A nanobody against a DinB family protein

An arginine projects from a helix of the target, a DinB family protein from a Chloroflexota bacterium, offering both a positive charge and a long aliphatic stem. Around it lie leucines, a phenylalanine and more basic residues. The binder is a nanobody of 124 residues. Every structure and outcome here is computed, and no binding has been measured.

Target: MPYDEPADLIASAEATIDTIALLLGDISEEVGDTPGAWSIAQILNHLLDTERRYFARVRRLRTESQPQMKVMPDADVTRLTALQAWKLFYKLRQRHIRLLRSLKPGEWRRSGTLSPIGKVTIAGIIRHMSAHDAAHTAQIARRLSGRPG

Starting nanobody: QVQLQQSGGGLVQAGGSLRLSCAASGRISDIFEVGWFRQAPGKEREFVGGIYSLADITTYADSVRGRFTISRDDAKATVYLQMNSLKPEDTAVYYCATDFRYGDYISFGGFVIWGQGTQVTVSS

The predicted pose of the binder on its target:
């Protein structure tokens, strides 16, 4: 992604919040589950879990010299309702965006390793986050329309 | 490295109350979730309840719902477990735990930093 300016990466992170807010504004208690697919609550709990991971990685890349990080297994526990998970995700993403806005231009290139993936930068982490956001916001939209997968 | 220091246990009669404390020390600056667990002799460790730092959201195991309350004092970086209407079956070593801020292991089931444990004994 050679064209990703910091402002574009931040705008993408904000767009995720706006998109999910619009989608959930149409949510009803009767949104059906599709067998073999995640419920809205499962998707939102997953987004919250991954947001905590992205935020932690960005903070380490900012504060440590060449941190050595590992990709750890996902937690498979959905403990929050859809609205609780959304509320926490929203608040954490807002904190995350404030962190990103506070970065000096050169800090976006701060690097470390993320095993087994390899070398990563703050910009790279946020680029990956944006793609992950897009996949799961599309997943939410499909569940609300009653379409599978 | 983050460390959790527990206090507040002891011996109490059935029907009584205790408050446990879990204070963070070391390099903690951002705790997203604190969980309480307990382990009775000869039993597996079980989840008691948890609290999220970014919102006023708590969760409880069914066995303690309505009797236990989790709260937090952000200025002191301390989480409390208020235990009321105690029963002999609440006898256990209680642990607080939190997610690992400086690693990639941050999840709702990924508690990796544990307090030292506090004995609670409820007599008949």
């Amino acid at each position: 992604m050679p064209y990703d300016e910091p402002a574009d990466l931040i705008a993408s992170a904000e767009a995720t919040i706006d998109t999910i807010a619009l989608l959930l504004g149409d949510i009803s208690e009767e949104v059906g589950d599709t067998p073999g697919a995640w419920s809205i609550a499962q998707i939102l709990n997953h987004l919250l879990d991954t947001e905590r991971r992205y935020f932690a990685r960005v903070r380490r890349l900012r504060t440590e010299s060449q941190p050595q990080m590992k990709v750890m297994p996902d937690a498979d526990v959905t403990r929050l309702t859809a609205l609780q998970a959304w509320k926490l995700f929203y608040k954490l993403r807002q904190r995350h965006i404030r962190l990103l806005r506070s970065l000096k231009p050169g800090e976006w290139r701060r690097s470390g390793t993320l095993s087994p993936i390899g070398k990563v930068t703050i910009a790279g982490i946020i680029r990956h986050m944006s793609a992950h956001d897009a996949a799961h916001t599309a997943q939410i939209a499909r569940r609300l329309s009653g379409r599978p997968g | 490295q983050v460390q959790l220091q527990q206090s507040g246990g002891g011996l109490v009669q059935a029907g009584g109350s205790l408050r446990l404390s879990c204070a963070a020390s070391g390099r903690i600056s951002d705790i997203f979730e604190v969980g309480w667990f307990r382990q009775a002799p000869g039993k597996e460790r079980e989840f008691v309840g948890g609290i999220y730092s970014l919102a006023d959201i708590t969760t409880y195991a069914d066995s303690v719902r309505g009797r236990f309350t989790i709260s937090r004092d952000d200025a002191k970086a301390t989480v409390y477990l208020q235990m009321n209407s105690l029963k002999p079956e609440d006898t256990a070593v209680y642990y607080c735990a939190t997610d690992f801020r400086y690693g990639d292991y941050i999840s709702f089931g990924g508690f990796v930093i544990w307090g030292q444990g506090t004995q609670v004994t409820v007599s008949s």

Numbering runs sequentially along each chain and follows no antibody scheme. All changes are in the binder, and each design is built on the running best and compared with it.

1. D99L replaces a CDR3 aspartate that forms a salt bridge with that arginine, target R52. The change is predicted to destabilize the complex. No reliable pose emerges, which suggests that the starting arrangement depends on the charge pair.

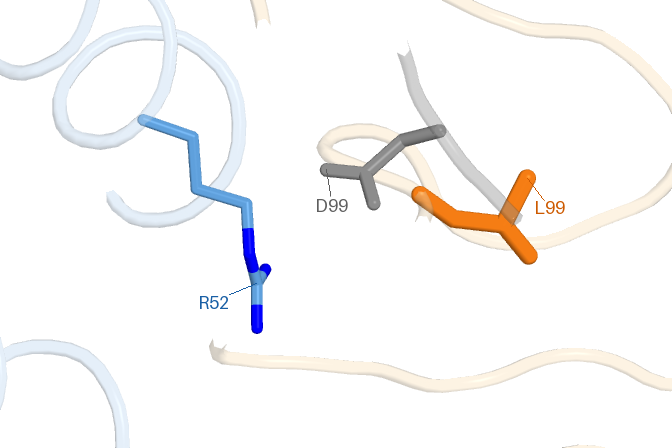
D99L beside target R52, with the old side chain in gray, the new one in orange and target residues in blue. In every panel, a dashed line is a polar contact in that particular model; only those that persist from model to model count as bonds in the text.

2. D99G removes the same side chain, and with it the bridge to target R52. The modelled interface deteriorates, again without a dependable pose. Since both leucine and glycine fare poorly here, the missing carboxylate is a likelier cause than crowding.

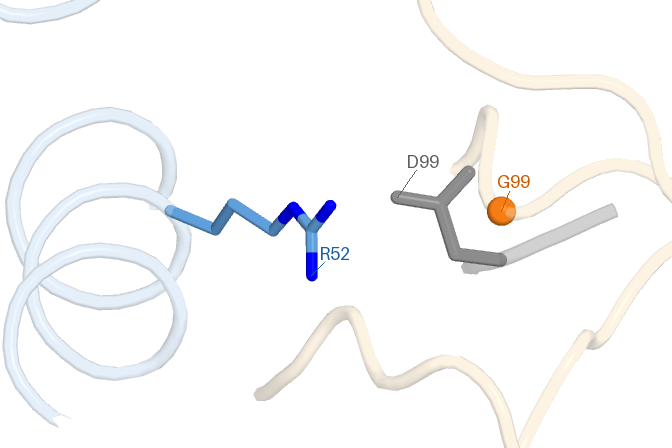
D99G with target R52.

3. D30I alters a CDR1 aspartate that only grazes target R59 and R95. It is expected to reduce affinity. The pose becomes uncertain, perhaps because an acid complements these arginines even without close contact.

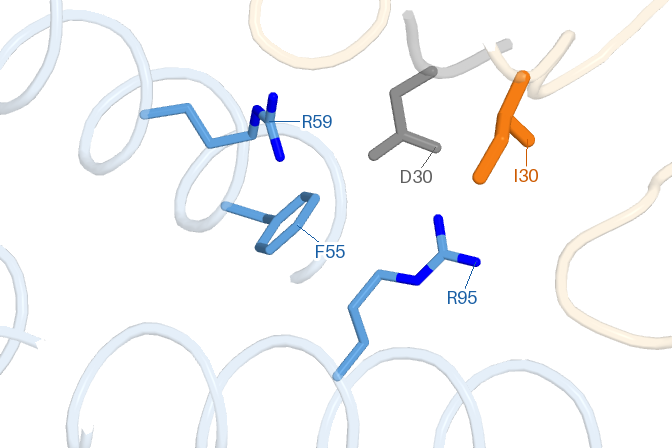
D30I overlaid on the earlier pose, with target F55, R59 and R95.

4. Y52S, Y105P and F108L replace three aromatic residues. Binder Y52, in CDR2, rests on target L80 and L88, while in CDR3, Y105 meets target M72 and F108 meets target L48 and R79. Together they are predicted to destabilize the complex. The binder has no clear placement; lost packing is a plausible cause, but no single change can be blamed.

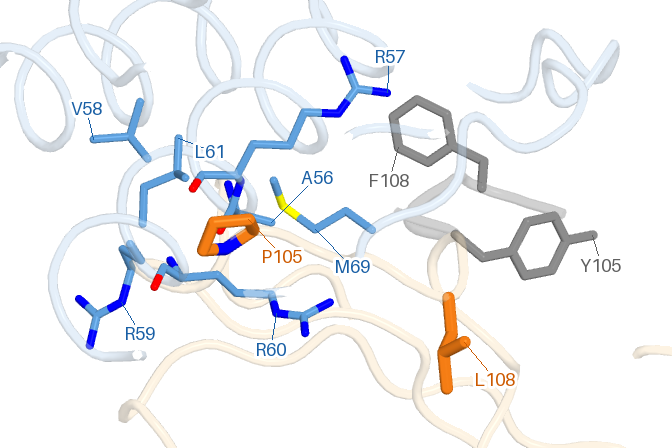
F108L and Y105P overlaid on the earlier pose, near target A56 through L61 and M69.

5. F100L shrinks a CDR3 residue that has no lasting contact with the target. The modelled interface improves, and this design becomes the running best. The pose shifts, and the backbone of L100 hydrogen-bonds to target R52. Binder Y102 gains target F55, while binder F32 leaves F55 and L92 for L48. Binder E33 loses its bridge to target R52, and binder R101 comes near the like charge of target R95. The smaller side chain may let the loop settle against R52.

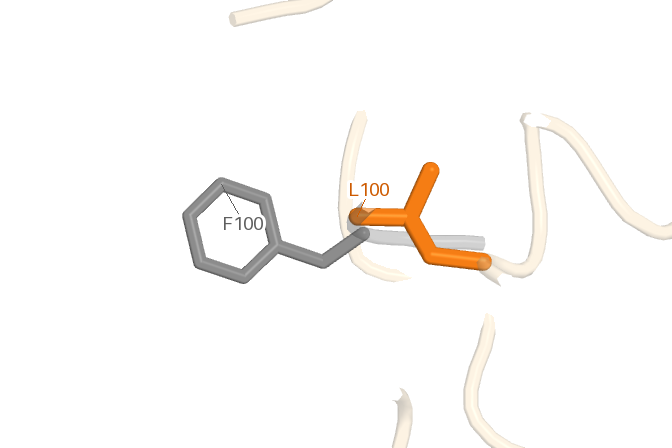
F100L, with the old binder overlaid on the new pose and no target residue near enough to draw.

6. S29D, D99L and R101Y come together. S29, in CDR1, has no steady partner, D99 bridges to target R52, and R101 sits near target R95. The combination is expected to enhance affinity and is carried forward. The pose moves again: D29 pairs with target R59, L99 packs against target R52, and Y101 makes no persistent contact. Binder D30 gains a bridge to target R95, binder E33 switches from target R79 to R52, and framework F47 meets R79, while binder F32 loses target L48 and R52. Better charge matching probably helps, though no change is isolated. D99L, unfavorable in design 1, is accommodated in this new setting.

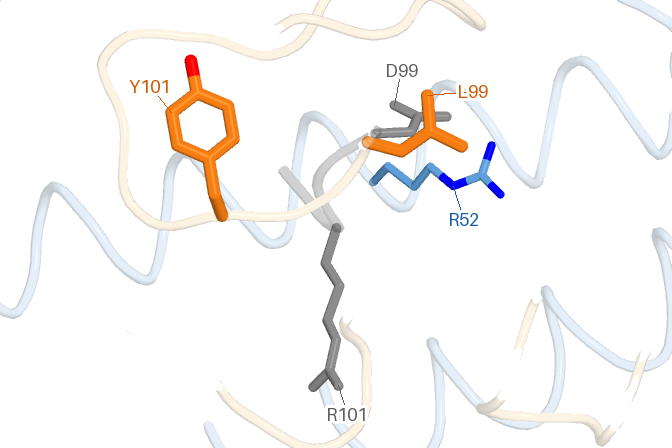
R101Y and D99L with target R52, the old binder overlaid on the new pose.

7. L99E puts an acid in place of the leucine lying against target R52. This is predicted to destabilize the complex. Yet E99 keeps the packing and adds a salt bridge to R52, so the contacts alone do not explain the result. The bridge may fail to repay the cost of stripping water from the carboxylate.

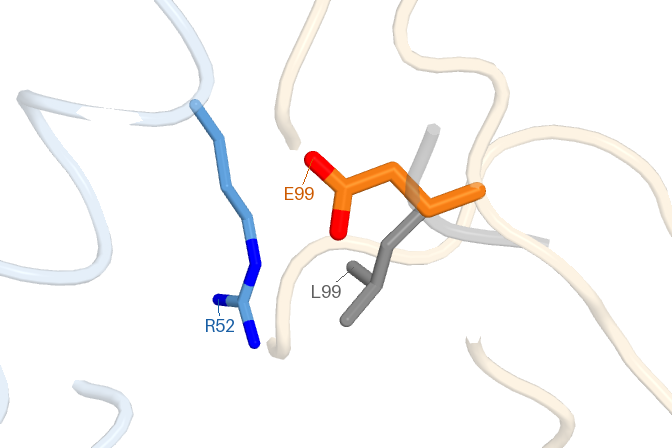
L99E with target R52.

8. Y102R replaces a CDR3 tyrosine that now leans on target R59. The modelled interface deteriorates sharply. No reliable pose remains, probably because an aromatic partner for the arginine has given way to a repelling charge.

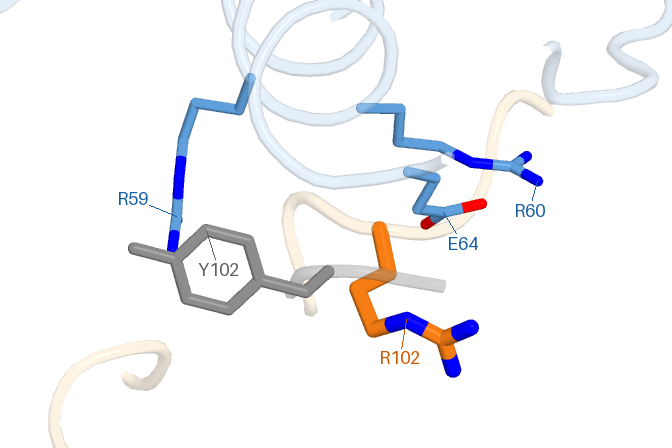
Y102R with target R59, R60 and E64.

9. S53L and L54W in CDR2 accompany D104E in CDR3. S53 has no regular contact, L54 packs on target K91 and L92, and D104 holds target R60 by a salt bridge and a backbone hydrogen bond. The design is expected to enhance affinity greatly and becomes the running best. In a shifted pose, W54 spreads across target L88, K91, L92 and R95, L53 stays unengaged, and E104 only brushes target M72. Binder F32 gains target L48, R52 and L92. Binder D30 and E33 lose their bridges to target R95 and R52, respectively, and binder Y52 leaves target L80. The broad indole suits a patch of leucines and long basic side chains, making W54 the likeliest contributor, although it is never tested alone.

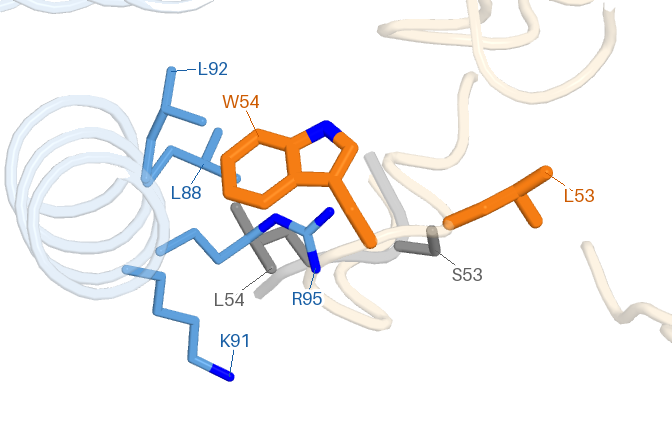
L54W and S53L with target L88, K91, L92 and R95.

10. F32S, Y52N and Y101I remove a ring from each CDR. F32 packs on target L48, R52 and L92; binder Y52 hydrogen-bonds to target R79 and rests on L88; Y101 now touches target F55 and bonds through its backbone to target R52. The set is predicted to destabilize the complex severely. The pose is unresolved, consistent with a loss of aromatic packing whose shares cannot be separated.

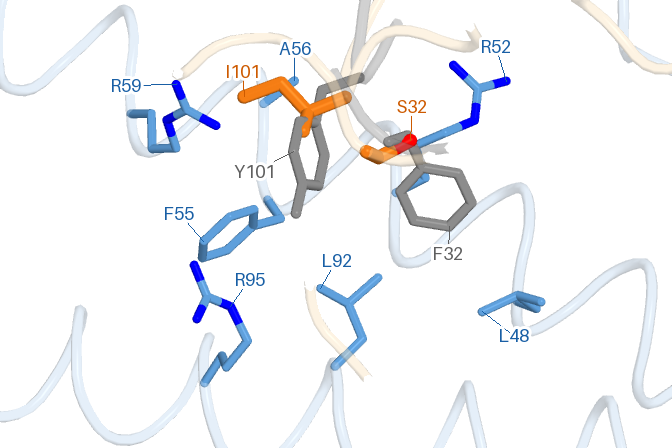
Y101I and F32S overlaid on the earlier pose, with target residues including L48, R52, F55 and L92.

11. Y105R changes a tyrosine that by now has no steady target contact. It is expected to reduce affinity. R105 packs against target D49 and forms a salt bridge with it, but also approaches target R52, whose repulsion may outweigh the gain.

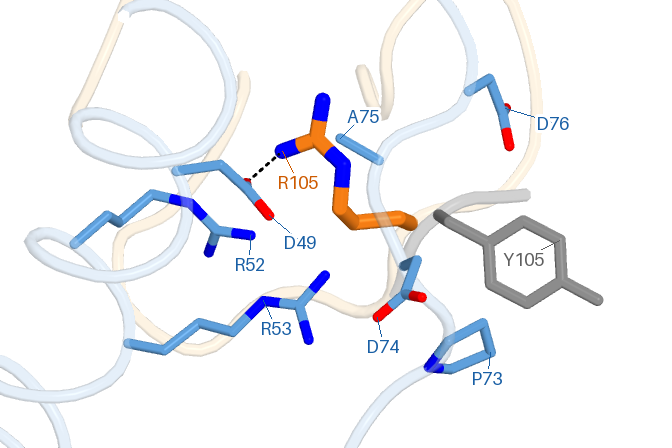
Y105R with target D49, R52, R53 and the loop from P73 to D76.

12. Y52D alters only the binder tyrosine that bonds to target R79 and packs on target L88. The modelled interface deteriorates markedly, leaving no trustworthy pose. A short acid probably cannot replace the ring's reach and nonpolar surface, even with an arginine nearby.

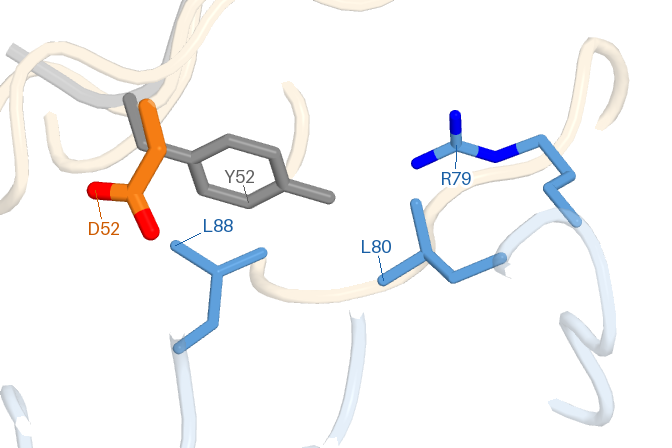
Y52D overlaid on the earlier pose, with target R79, L80 and L88.

13. L99D, G103L and G109T all fall in CDR3. L99 packs on target R52, G103 barely reaches it, and G109 skims target A75 and V77. The three are predicted to destabilize the complex strongly. D99 restores the bridge to R52, L103 grazes target M72, and T109 finds no steady partner. Binder F32 loses target L92, and Y101 loses its backbone bond to R52. The result echoes design 7, though replacing two glycines may also distort the loop.

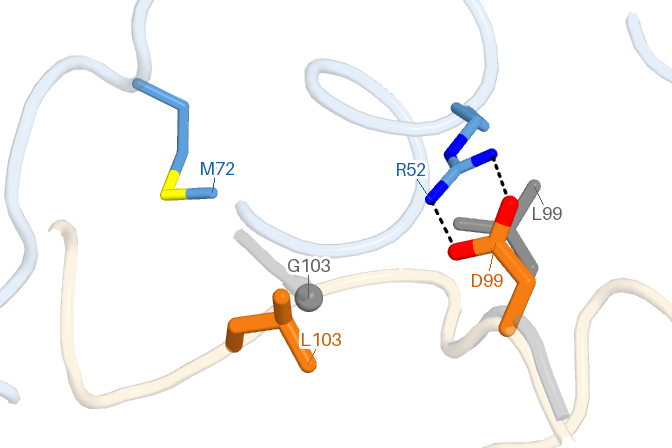
G103L and L99D with target R52 and M72.

14. Y101G, Y105S and F111Y also lie in CDR3. Y101 contacts target R52 and F55, Y105 has no stable partner, and F111 lightly touches target R79. The design is expected to reduce affinity substantially. Its pose is uncertain; losing the Y101 ring is a reasonable suspect, but the other changes may contribute.

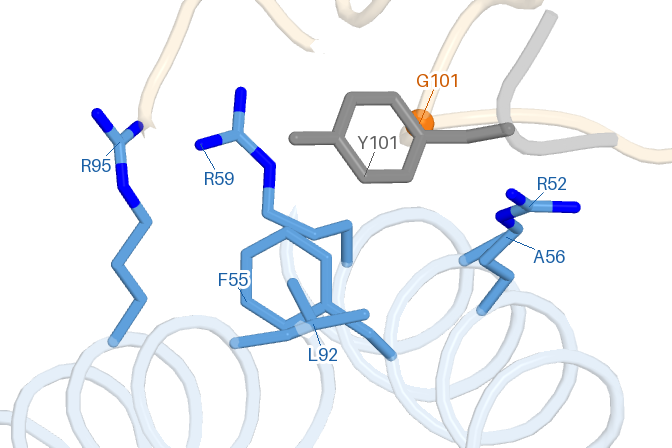
Y101G with target residues including R52, F55, R59 and R95.

15. G103T gives a side chain to the glycine at the fringe of target R52. The modelled interface improves, and the change is kept. T103 merely brushes target M72, so direct contact explains little; threonine may instead restrict the loop to a useful shape.

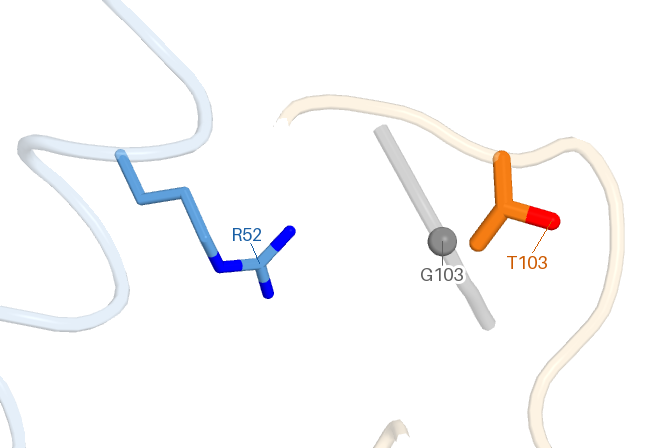
G103T with target R52.

Design 15 is the overall best, carrying S29D, S53L, L54W, D99L, F100L, R101Y, G103T and D104E. Its interface is modelled with confidence and is predicted to be far more favorable than the starting one.

Final nanobody: QVQLQQSGGGLVQAGGSLRLSCAASGRIDDIFEVGWFRQAPGKEREFVGGIYLWADITTYADSVRGRFTISRDDAKATVYLQMNSLKPEDTAVYYCATLLYYTEYISFGGFVIWGQGTQVTVSS

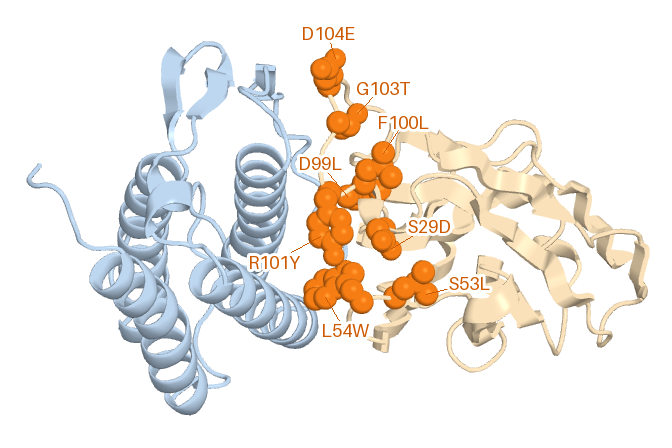
The final complex, with the target in pale blue, the binder in pale orange and the changed side chains as orange spheres.

The predictions favor a binder that surrounds target R52, with packing from F32 and L99 and backbone hydrogen bonds from L100 and Y101. They favor aromatic side chains across the helices: binder F32 against target L48 and L92, Y52 against L88, W54 over L88, K91, L92 and R95, Y101 against F55 and R59, and Y102 against A56 and R60. Acids suit the flanks, where binder D30 pairs with target R59 and binder E33 with target R79. Threonine is preferred to glycine at binder position 103.

The predictions disfavor arginine at binder positions 102 and 105, near the target's own arginines, and the replacement of contacting rings by small or polar residues. Charge pairing alone is an unreliable guide: position 99 prefers aspartate in the starting pose, but leucine over glutamate once the binder has shifted.